# Swaps in a minibinder against cobalt-precorrin 5A hydrolase

The target is cobalt-precorrin 5A hydrolase from Rhizobiaceae, possibly one domain of it. Its binding site consists mostly of loops, with contributions from helices and strands.

Target sequence: MDLDKTVSETATTRRIVAGIGCRKDTPTATILSVLAETLEQTGFPGRTPDMLATGTIKADEAGIIEAAKKLGVPLVVVEQAALEAAASRTLTVSQVSLTYAGSPSLCEASALAAAGETAVLAAPRFVRDGVTCAIAVANAETGPNKKTGKTTA

Starting binder, 91 residues: QYFRVSFSSLRITRRFAEELFDLVMELSGPGGNLPSARRLARFYREAMRRGNAELAARFVLQYYFGDAFENILEDSPEDRKIIALLKKYLR

Predicted complex (target, then binder):
Amino acid sequence: MDLDKTVSETATTRRIVAGIGCRKDTPTATILSVLAETLEQTGFPGRTPDMLATGTIKADEAGIIEAAKKLGVPLVVVEQAALEAAASRTLTVSQVSLTYAGSPSLCEASALAAAGETAVLAAPRFVRDGVTCAIAVANAETGPNKKTGKTTA
Amino acid sequence: QYFRVSFSSLRITRRFAEELFDLVMELSGPGGNLPSARRLARFYREAMRRGNAELAARFVLQYYFGDAFENILEDSPEDRKIIALLKKYLR
């Protein structure tokens, strides 16, 4: 009946990063709603991501900053060079590319960059209400946060 | 309710990029002094100096729309100004 509670907790130990892109001045509630829907559709219903990520162009979006605060997780602002380095791992060609090398989605590239070099996307980006969201999953070889002495940044 | 446009449907000229940047910075108001707006301006100026109006326009659009360029709200007064500009430069 409830014999598998320990298994359920173990199943949630994989690190996930939610990459966020959004329209200027998008409300926090909208961002959280799209994040929740993305998590449901990518196999992580009810899960809180381990961090949010975005690019430097969106670093001052109050909605994203407050979303991370309300979730109690760090917001990682990914520099342009790191977005470009993650571009070959993205699934979506953005109509608005920031690079000469390709057309990476901001939410996909920032999620991958923040999750680590070997992280993979759970699915192509989800788009709703001016928000884009992607979930990157850290592999076993890239997910040991117990080693880093990582703390909330 | 959404104005839908692809980037490939636009005539991306130097003048288009200039009008787009000016409009987006005007719409930003006091937010134009934030570090992200100054970073946009730096990326924009460098792209324009290199003669790359397409890249310059892409920086501006990502600043305002993020990745959600395809979903511009027709009933937003600010978005209507951008829509009018985009329509002026449709192929």

All structures and binding outcomes here are computed, so experiments might show something different. Each candidate is made from, and compared with, the best design so far, called the incumbent. Swaps are always in the binder, and target residues are marked as such.

## Candidate 1: Asp65

The swap is aspartate in place of Phe65, which rests against target Arg23 from helix 3. In this model, it appears to leave the binder worse at binding, so the incumbent stays.

Asp65 only grazes target Cys22 and Arg23, and binder Gln62 loses contact with target Leu106. The ring probably offers the arginine a broad surface that a short carboxylate cannot.

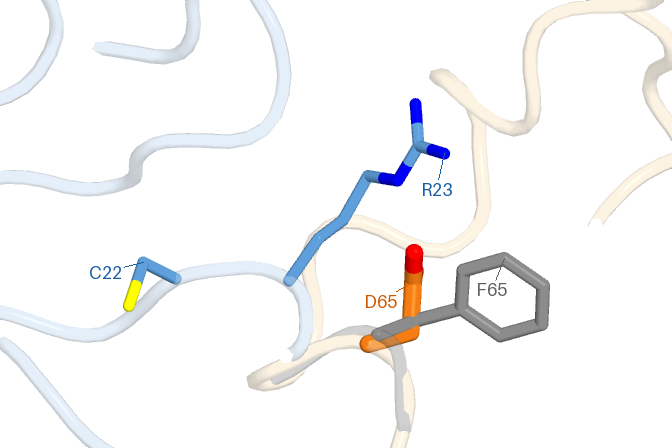
Aspartate in place of Phe65 near target Cys22 and Arg23, with the old side chain gray, the new one orange and target residues blue. Dashes in these pictures mark polar contacts in a single prediction; only those that persist from model to model count as bonds in the text.

## Candidate 2: Asp65, Glu67, Arg69

This candidate combines aspartate in place of Phe65, glutamate in place of Asp67 and arginine in place of Phe69. The phenylalanines touch target Arg23 and Val96, respectively. Loop residue Asp67 hydrogen-bonds to target Ser105 and the backbone of Leu106 and Cys107, and forms a salt bridge with target Arg125.

Carrying all three, the binder is predicted to be far weaker than the incumbent. No reliable pose emerges, and the swaps' separate shares are unknown.

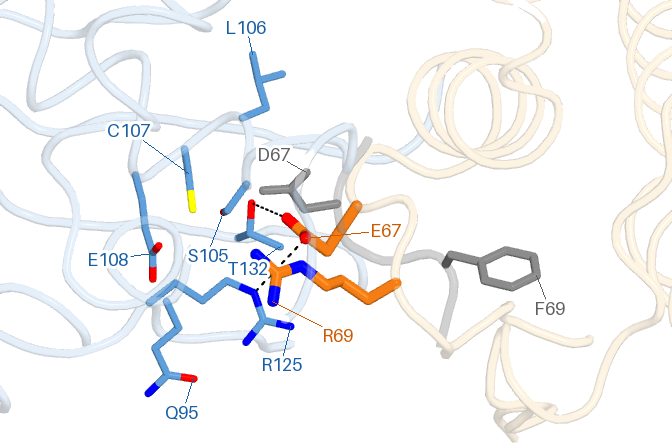
Glutamate in place of Asp67 and arginine in place of Phe69, near target Ser105, Leu106 and Arg125.

## Candidate 3: Val36, Arg43, Asp70

The swaps are valine in place of Ser36, arginine in place of Phe43 and aspartate in place of Glu70. In helix 2, Ser36 hydrogen-bonds to target Asp60 and Phe43 touches target Ile57. Loop residue Glu70 pairs with target Arg125.

The result is a large loss of predicted affinity. With the binder's placement uncertain, contacts cannot explain it.

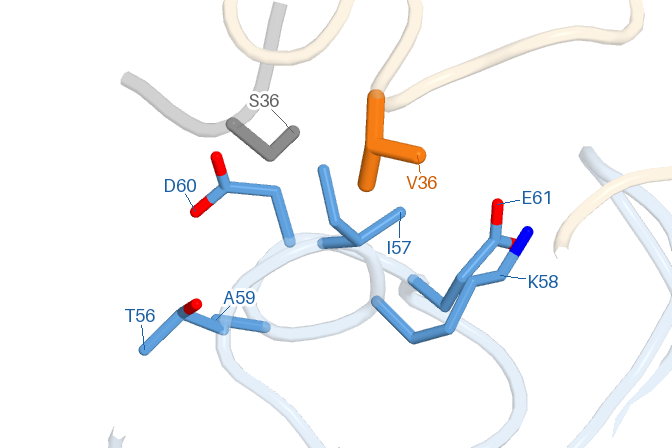
Valine in place of Ser36, laid onto the earlier design's pose near target Ile57 and Asp60.

## Candidate 4: Asp68

The loop after helix 3 receives aspartate in place of Ala68, which touches target Gly130. If tested, this candidate is expected to come out ahead, and it becomes the incumbent.

Asp68 lies against target Val127 and Arg125, forming a salt bridge with the latter. The pose shifts: binder Pro35 meets target Asp60 as binder Leu34 leaves it and Ser36 loses its hydrogen bonds there, while binder Arg39 gains target Thr56 and Ile57. A longer, polar side chain probably helps by reaching partners that alanine cannot.

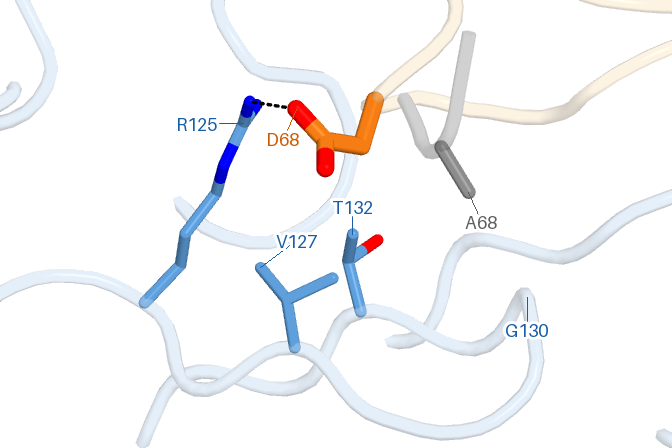
Aspartate in place of Ala68, near target Arg125, Val127 and Gly130.

## Candidate 5: Trp64

Helix 3 receives tryptophan in place of Tyr64, which lies against target Lys24 and shares a backbone hydrogen bond with it. The modelled complex is about as tight as the incumbent's, so tyrosine stays.

Trp64 keeps both interactions, and binder Asn52 gains contact with target Tyr100. Either ring seems sufficient to cover the lysine's hydrocarbon stem.

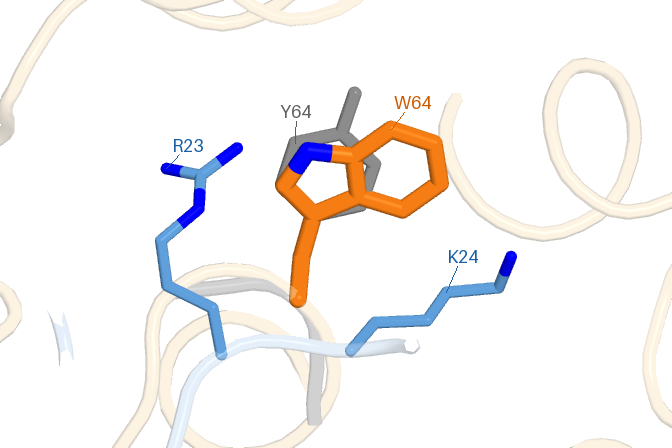
Tryptophan in place of Tyr64, near target Arg23 and Lys24.

## Candidate 6: Asp65

Aspartate in place of Phe65 returns, now alongside Asp68, again removing the ring beside target Arg23. Once the swap is made, the predicted grip is far looser than the incumbent's.

Asp65 forms a salt bridge with target Arg23, but binder Asp68 loses its packing against target Arg125 and Val127, and binder Glu54 its hydrogen bond to target Ser97. The charge pair apparently cannot repay the lost contacts.

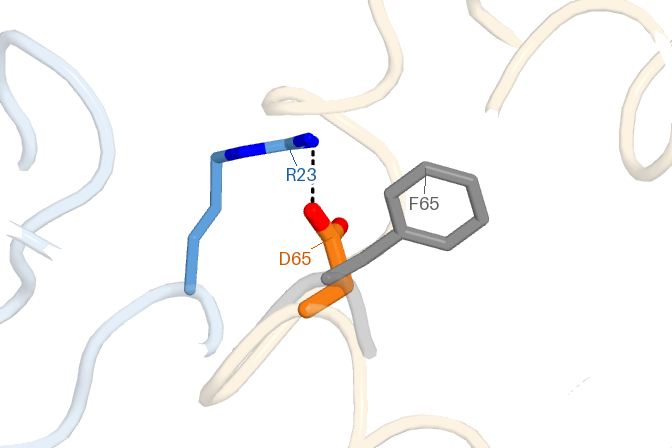
Aspartate in place of Phe65, beside target Arg23.

## Candidate 7: Ile55, His59, Val67

The swaps are isoleucine in place of Leu55, histidine in place of Phe59 and valine in place of Asp67. In helix 3, Leu55 has no stable target partner, while Phe59 touches target Ile57 and Gln80. Asp67 holds its polar network around target Ser105.

In this model, the trio appears to leave the binder much worse at binding, with no dependable pose. Valine's side chain cannot accept hydrogen bonds, a plausible cause that this combination does not isolate.

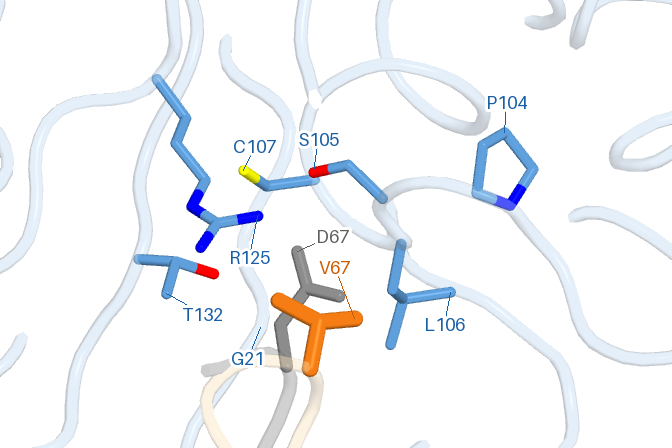
Valine in place of Asp67, near target Ser105, Leu106, Cys107 and Arg125.

## Candidate 8: Glu66

The swap is glutamate in place of Gly66, a loop residue that brushes target Cys22 and Arg23. Carrying it, the binder is predicted to be weaker than the incumbent.

Glu66 touches target Gly21, Cys22 and Leu106 and hydrogen-bonds to target Thr132. However, the pose shifts, and packing is lost between binder Asp67 and target Ser105, and between binder Arg58 and target Ser103. Making room for a side chain probably unseats its neighbours.

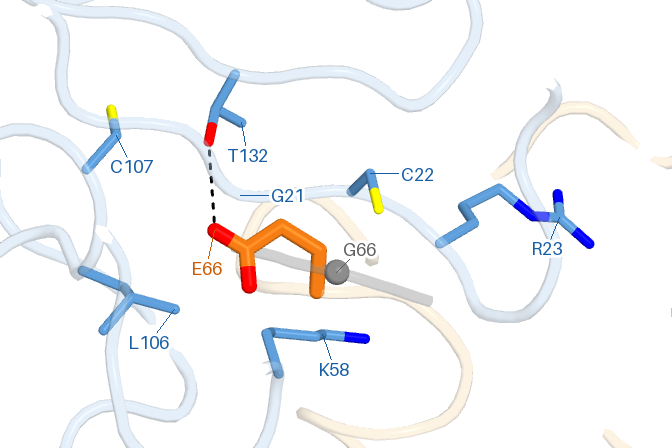
Glutamate in place of Gly66, near target Gly21, Cys22, Leu106 and Thr132.

## Candidate 9: Arg64

Arginine in place of Tyr64 removes the ring lying on target Lys24. Predicted affinity falls sharply.

Arg64 keeps the backbone hydrogen bond but loses the packing, and binder Asp68 no longer rests against target Arg125. Since tryptophan is tolerated, the missing ring probably matters, as may positive charge beside target Arg23 and Lys24.

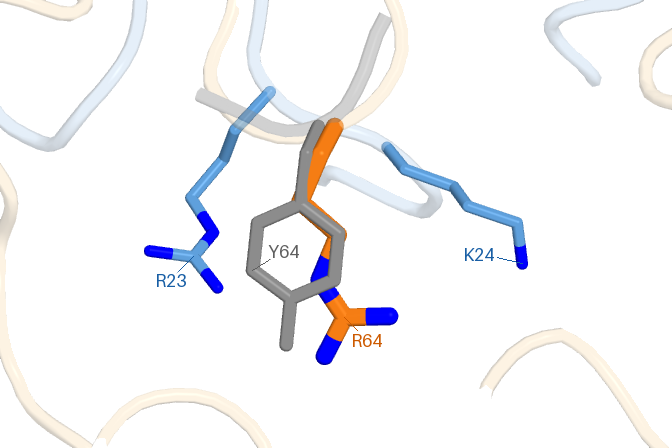
Arginine in place of Tyr64, near target Arg23 and Lys24.

## Candidate 10: Trp63

Helix 3 receives tryptophan in place of Tyr63, which touches target Lys24 and Ile57 and makes backbone hydrogen bonds to target Lys24 and Lys58. If tested, this candidate is expected to beat the incumbent, so Trp63 is carried forward.

The partners are unchanged and do not explain the gain. The larger ring may cover the same nonpolar surfaces more fully.

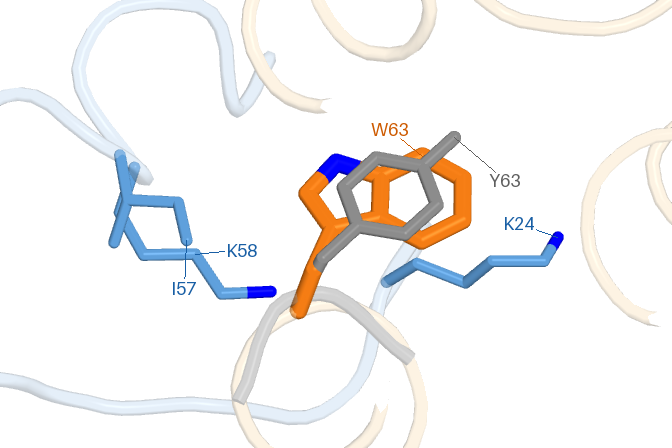
Tryptophan in place of Tyr63, near target Lys24, Ile57 and Lys58.

## Candidate 11: Ile55

Isoleucine in place of Leu55 now comes alone, at a position without lasting target contact. The modelled complex is about as tight as the incumbent's, and leucine stays.

Ile55 reaches target Ala101, apparently to little effect. This suggests that candidate 7's loss arises from its other swaps.

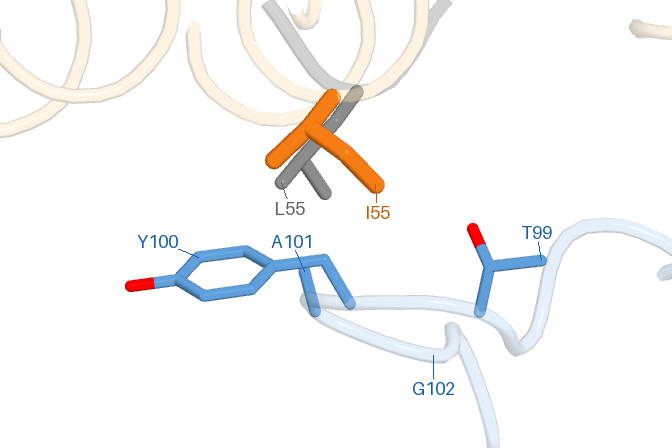
Isoleucine in place of Leu55, near target Tyr100 and Ala101.

## Candidate 12: Leu7, Ile43, Pro73

The swaps are leucine in place of Phe7, isoleucine in place of Phe43 and proline in place of Leu73. Loop residue Phe7 has no stable target partner, Phe43 touches target Thr56 and Ile57, and Leu73, in strand 2, grazes target Arg23.

Once these are made, the binder is predicted to grip more tightly, and all three enter the incumbent. Each position keeps its contact pattern, while binder Arg39 loses target Thr56 and Ile57. The contacts offer no explanation, and no single swap can be credited.

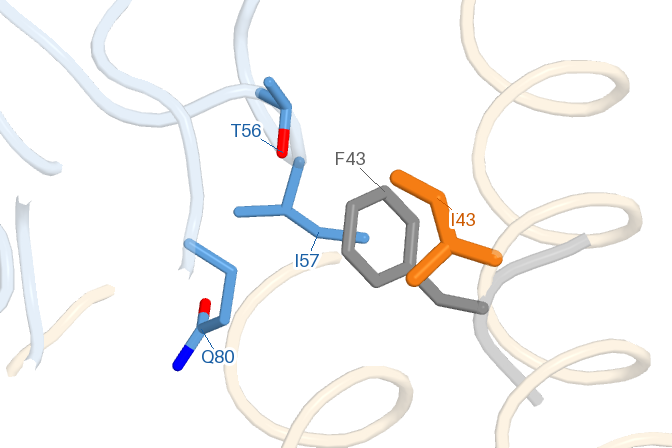
Isoleucine in place of Phe43, near target Thr56, Ile57 and Gln80.

## Candidate 13: Leu8, Asp65, Lys70

This candidate has leucine in place of Ser8, aspartate in place of Phe65 and lysine in place of Glu70. Loop residue Ser8 brushes target Val96, Phe65 rests on target Arg23, and Glu70 now hydrogen-bonds to target Ser94.

In this model, the swaps appear to leave the binder far worse at binding. Asp65 both touches and forms a salt bridge with target Arg23, but Leu8 and Lys70 find no steady partners. The pose shifts, and binder Ile43 loses target Ile57. Asp65 probably contributes, given its effect alone.

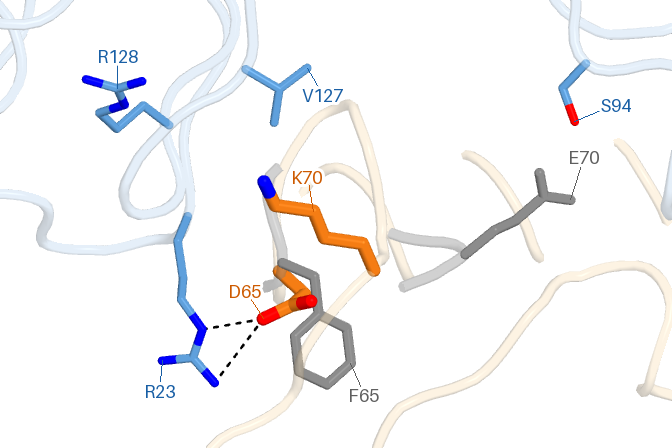
Aspartate in place of Phe65 and lysine in place of Glu70, near target Arg23 and Ser94.

## Candidate 14: Pro7, Tyr35, Trp65

The swaps are proline in place of Leu7, tyrosine in place of Pro35 and tryptophan in place of Phe65. Leu7 lacks a steady target partner, Pro35 touches target Asp60 from helix 2, and Phe65 touches target Arg23.

Carrying these, the binder is predicted to be weaker than the incumbent. The contacts at all three positions are unchanged, leaving the cause unresolved.

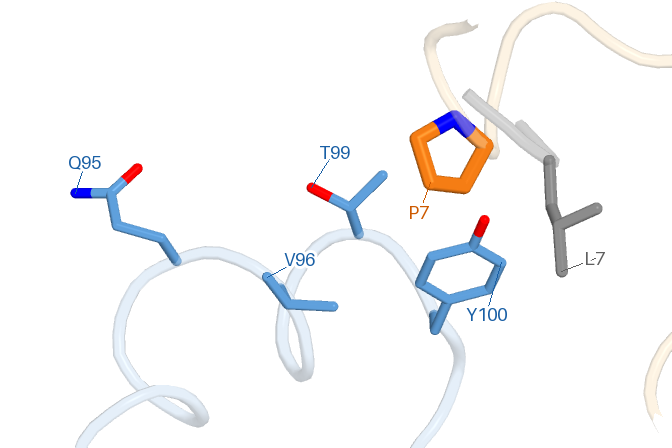
Proline in place of Leu7, with target Gln95, Val96 and Tyr100.

## Candidate 15: Asn68

Asparagine in place of Asp68 neutralizes a residue that pairs with target Arg125 and touches target Val127. Predicted affinity is about level, and aspartate stays.

Asn68 hydrogen-bonds to the same arginine and still touches the valine. Reach and polarity therefore seem more important here than charge.

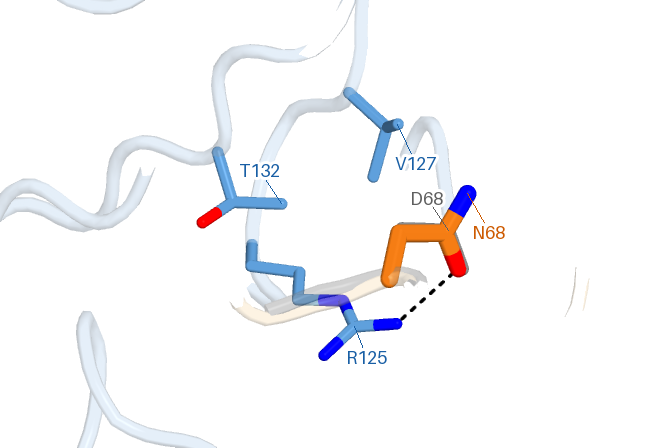
Asparagine in place of Asp68, near target Arg125 and Val127.

## Candidate 16: Val7, Pro54, Met62

The swaps are valine in place of Leu7, proline in place of Glu54 and methionine in place of Gln62. The first two positions lack stable target contacts, while Gln62 grazes target Cys22, Lys58 and Leu106 from helix 3.

The modelled complex is about as tight as the incumbent's, so none is kept. Pro54 meets target Tyr100, Met62 meets target Leu106, and Val7 has no steady partner. The added contacts may be minor or offset by other costs.

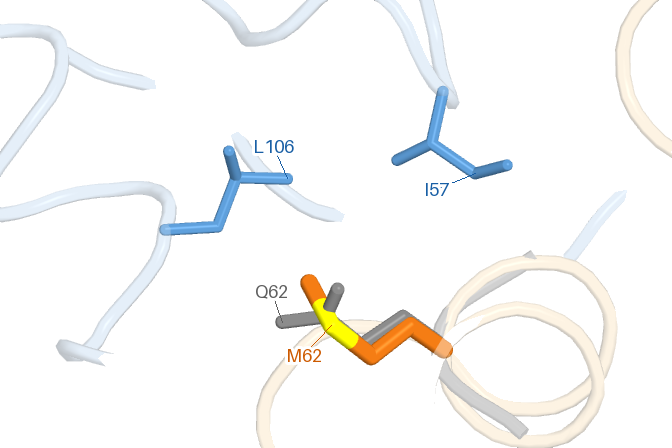
Methionine in place of Gln62, near target Ile57 and Leu106.

## The resulting design

Candidate 12 is the overall best and is predicted to bind far better than the start. It carries Leu7, Ile43, Trp63, Asp68 and Pro73.

Final sequence: QYFRVSLSSLRITRRFAEELFDLVMELSGPGGNLPSARRLARIYREAMRRGNAELAARFVLQWYFGDDFENIPEDSPEDRKIIALLKKYLR

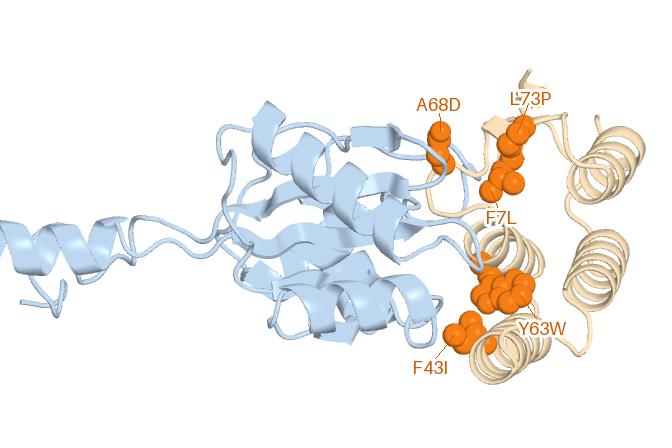
The final complex, with the target pale blue, the binder pale orange and side chains that differ from the start as orange spheres.

## What this target wants from a binder

The predictions favor an aromatic end to helix 3: tryptophan at 63 against target Lys24 and Ile57, tyrosine or tryptophan at 64 against that lysine, and phenylalanine at 65 against target Arg23. In the following loop, they favor glycine at 66 and aspartate or asparagine at 68, reaching target Arg125 and Val127. Binder Asp67 looks like a polar anchor for target Ser105, Leu106, Cys107 and Arg125, although it is only ever swapped in combinations.

Around this core, the binder's hydrophobic Ile43 and Phe59 cover target Ile57. Binder Arg39 and Asp79 form salt bridges with target Asp60 and Arg23, respectively.

The predictions disfavor trading rings for charges, as with arginine at 64 or aspartate at 65, even when a salt bridge results. They also argue against glutamate at 66, whose added contacts come with a shifted pose and weaker predicted binding.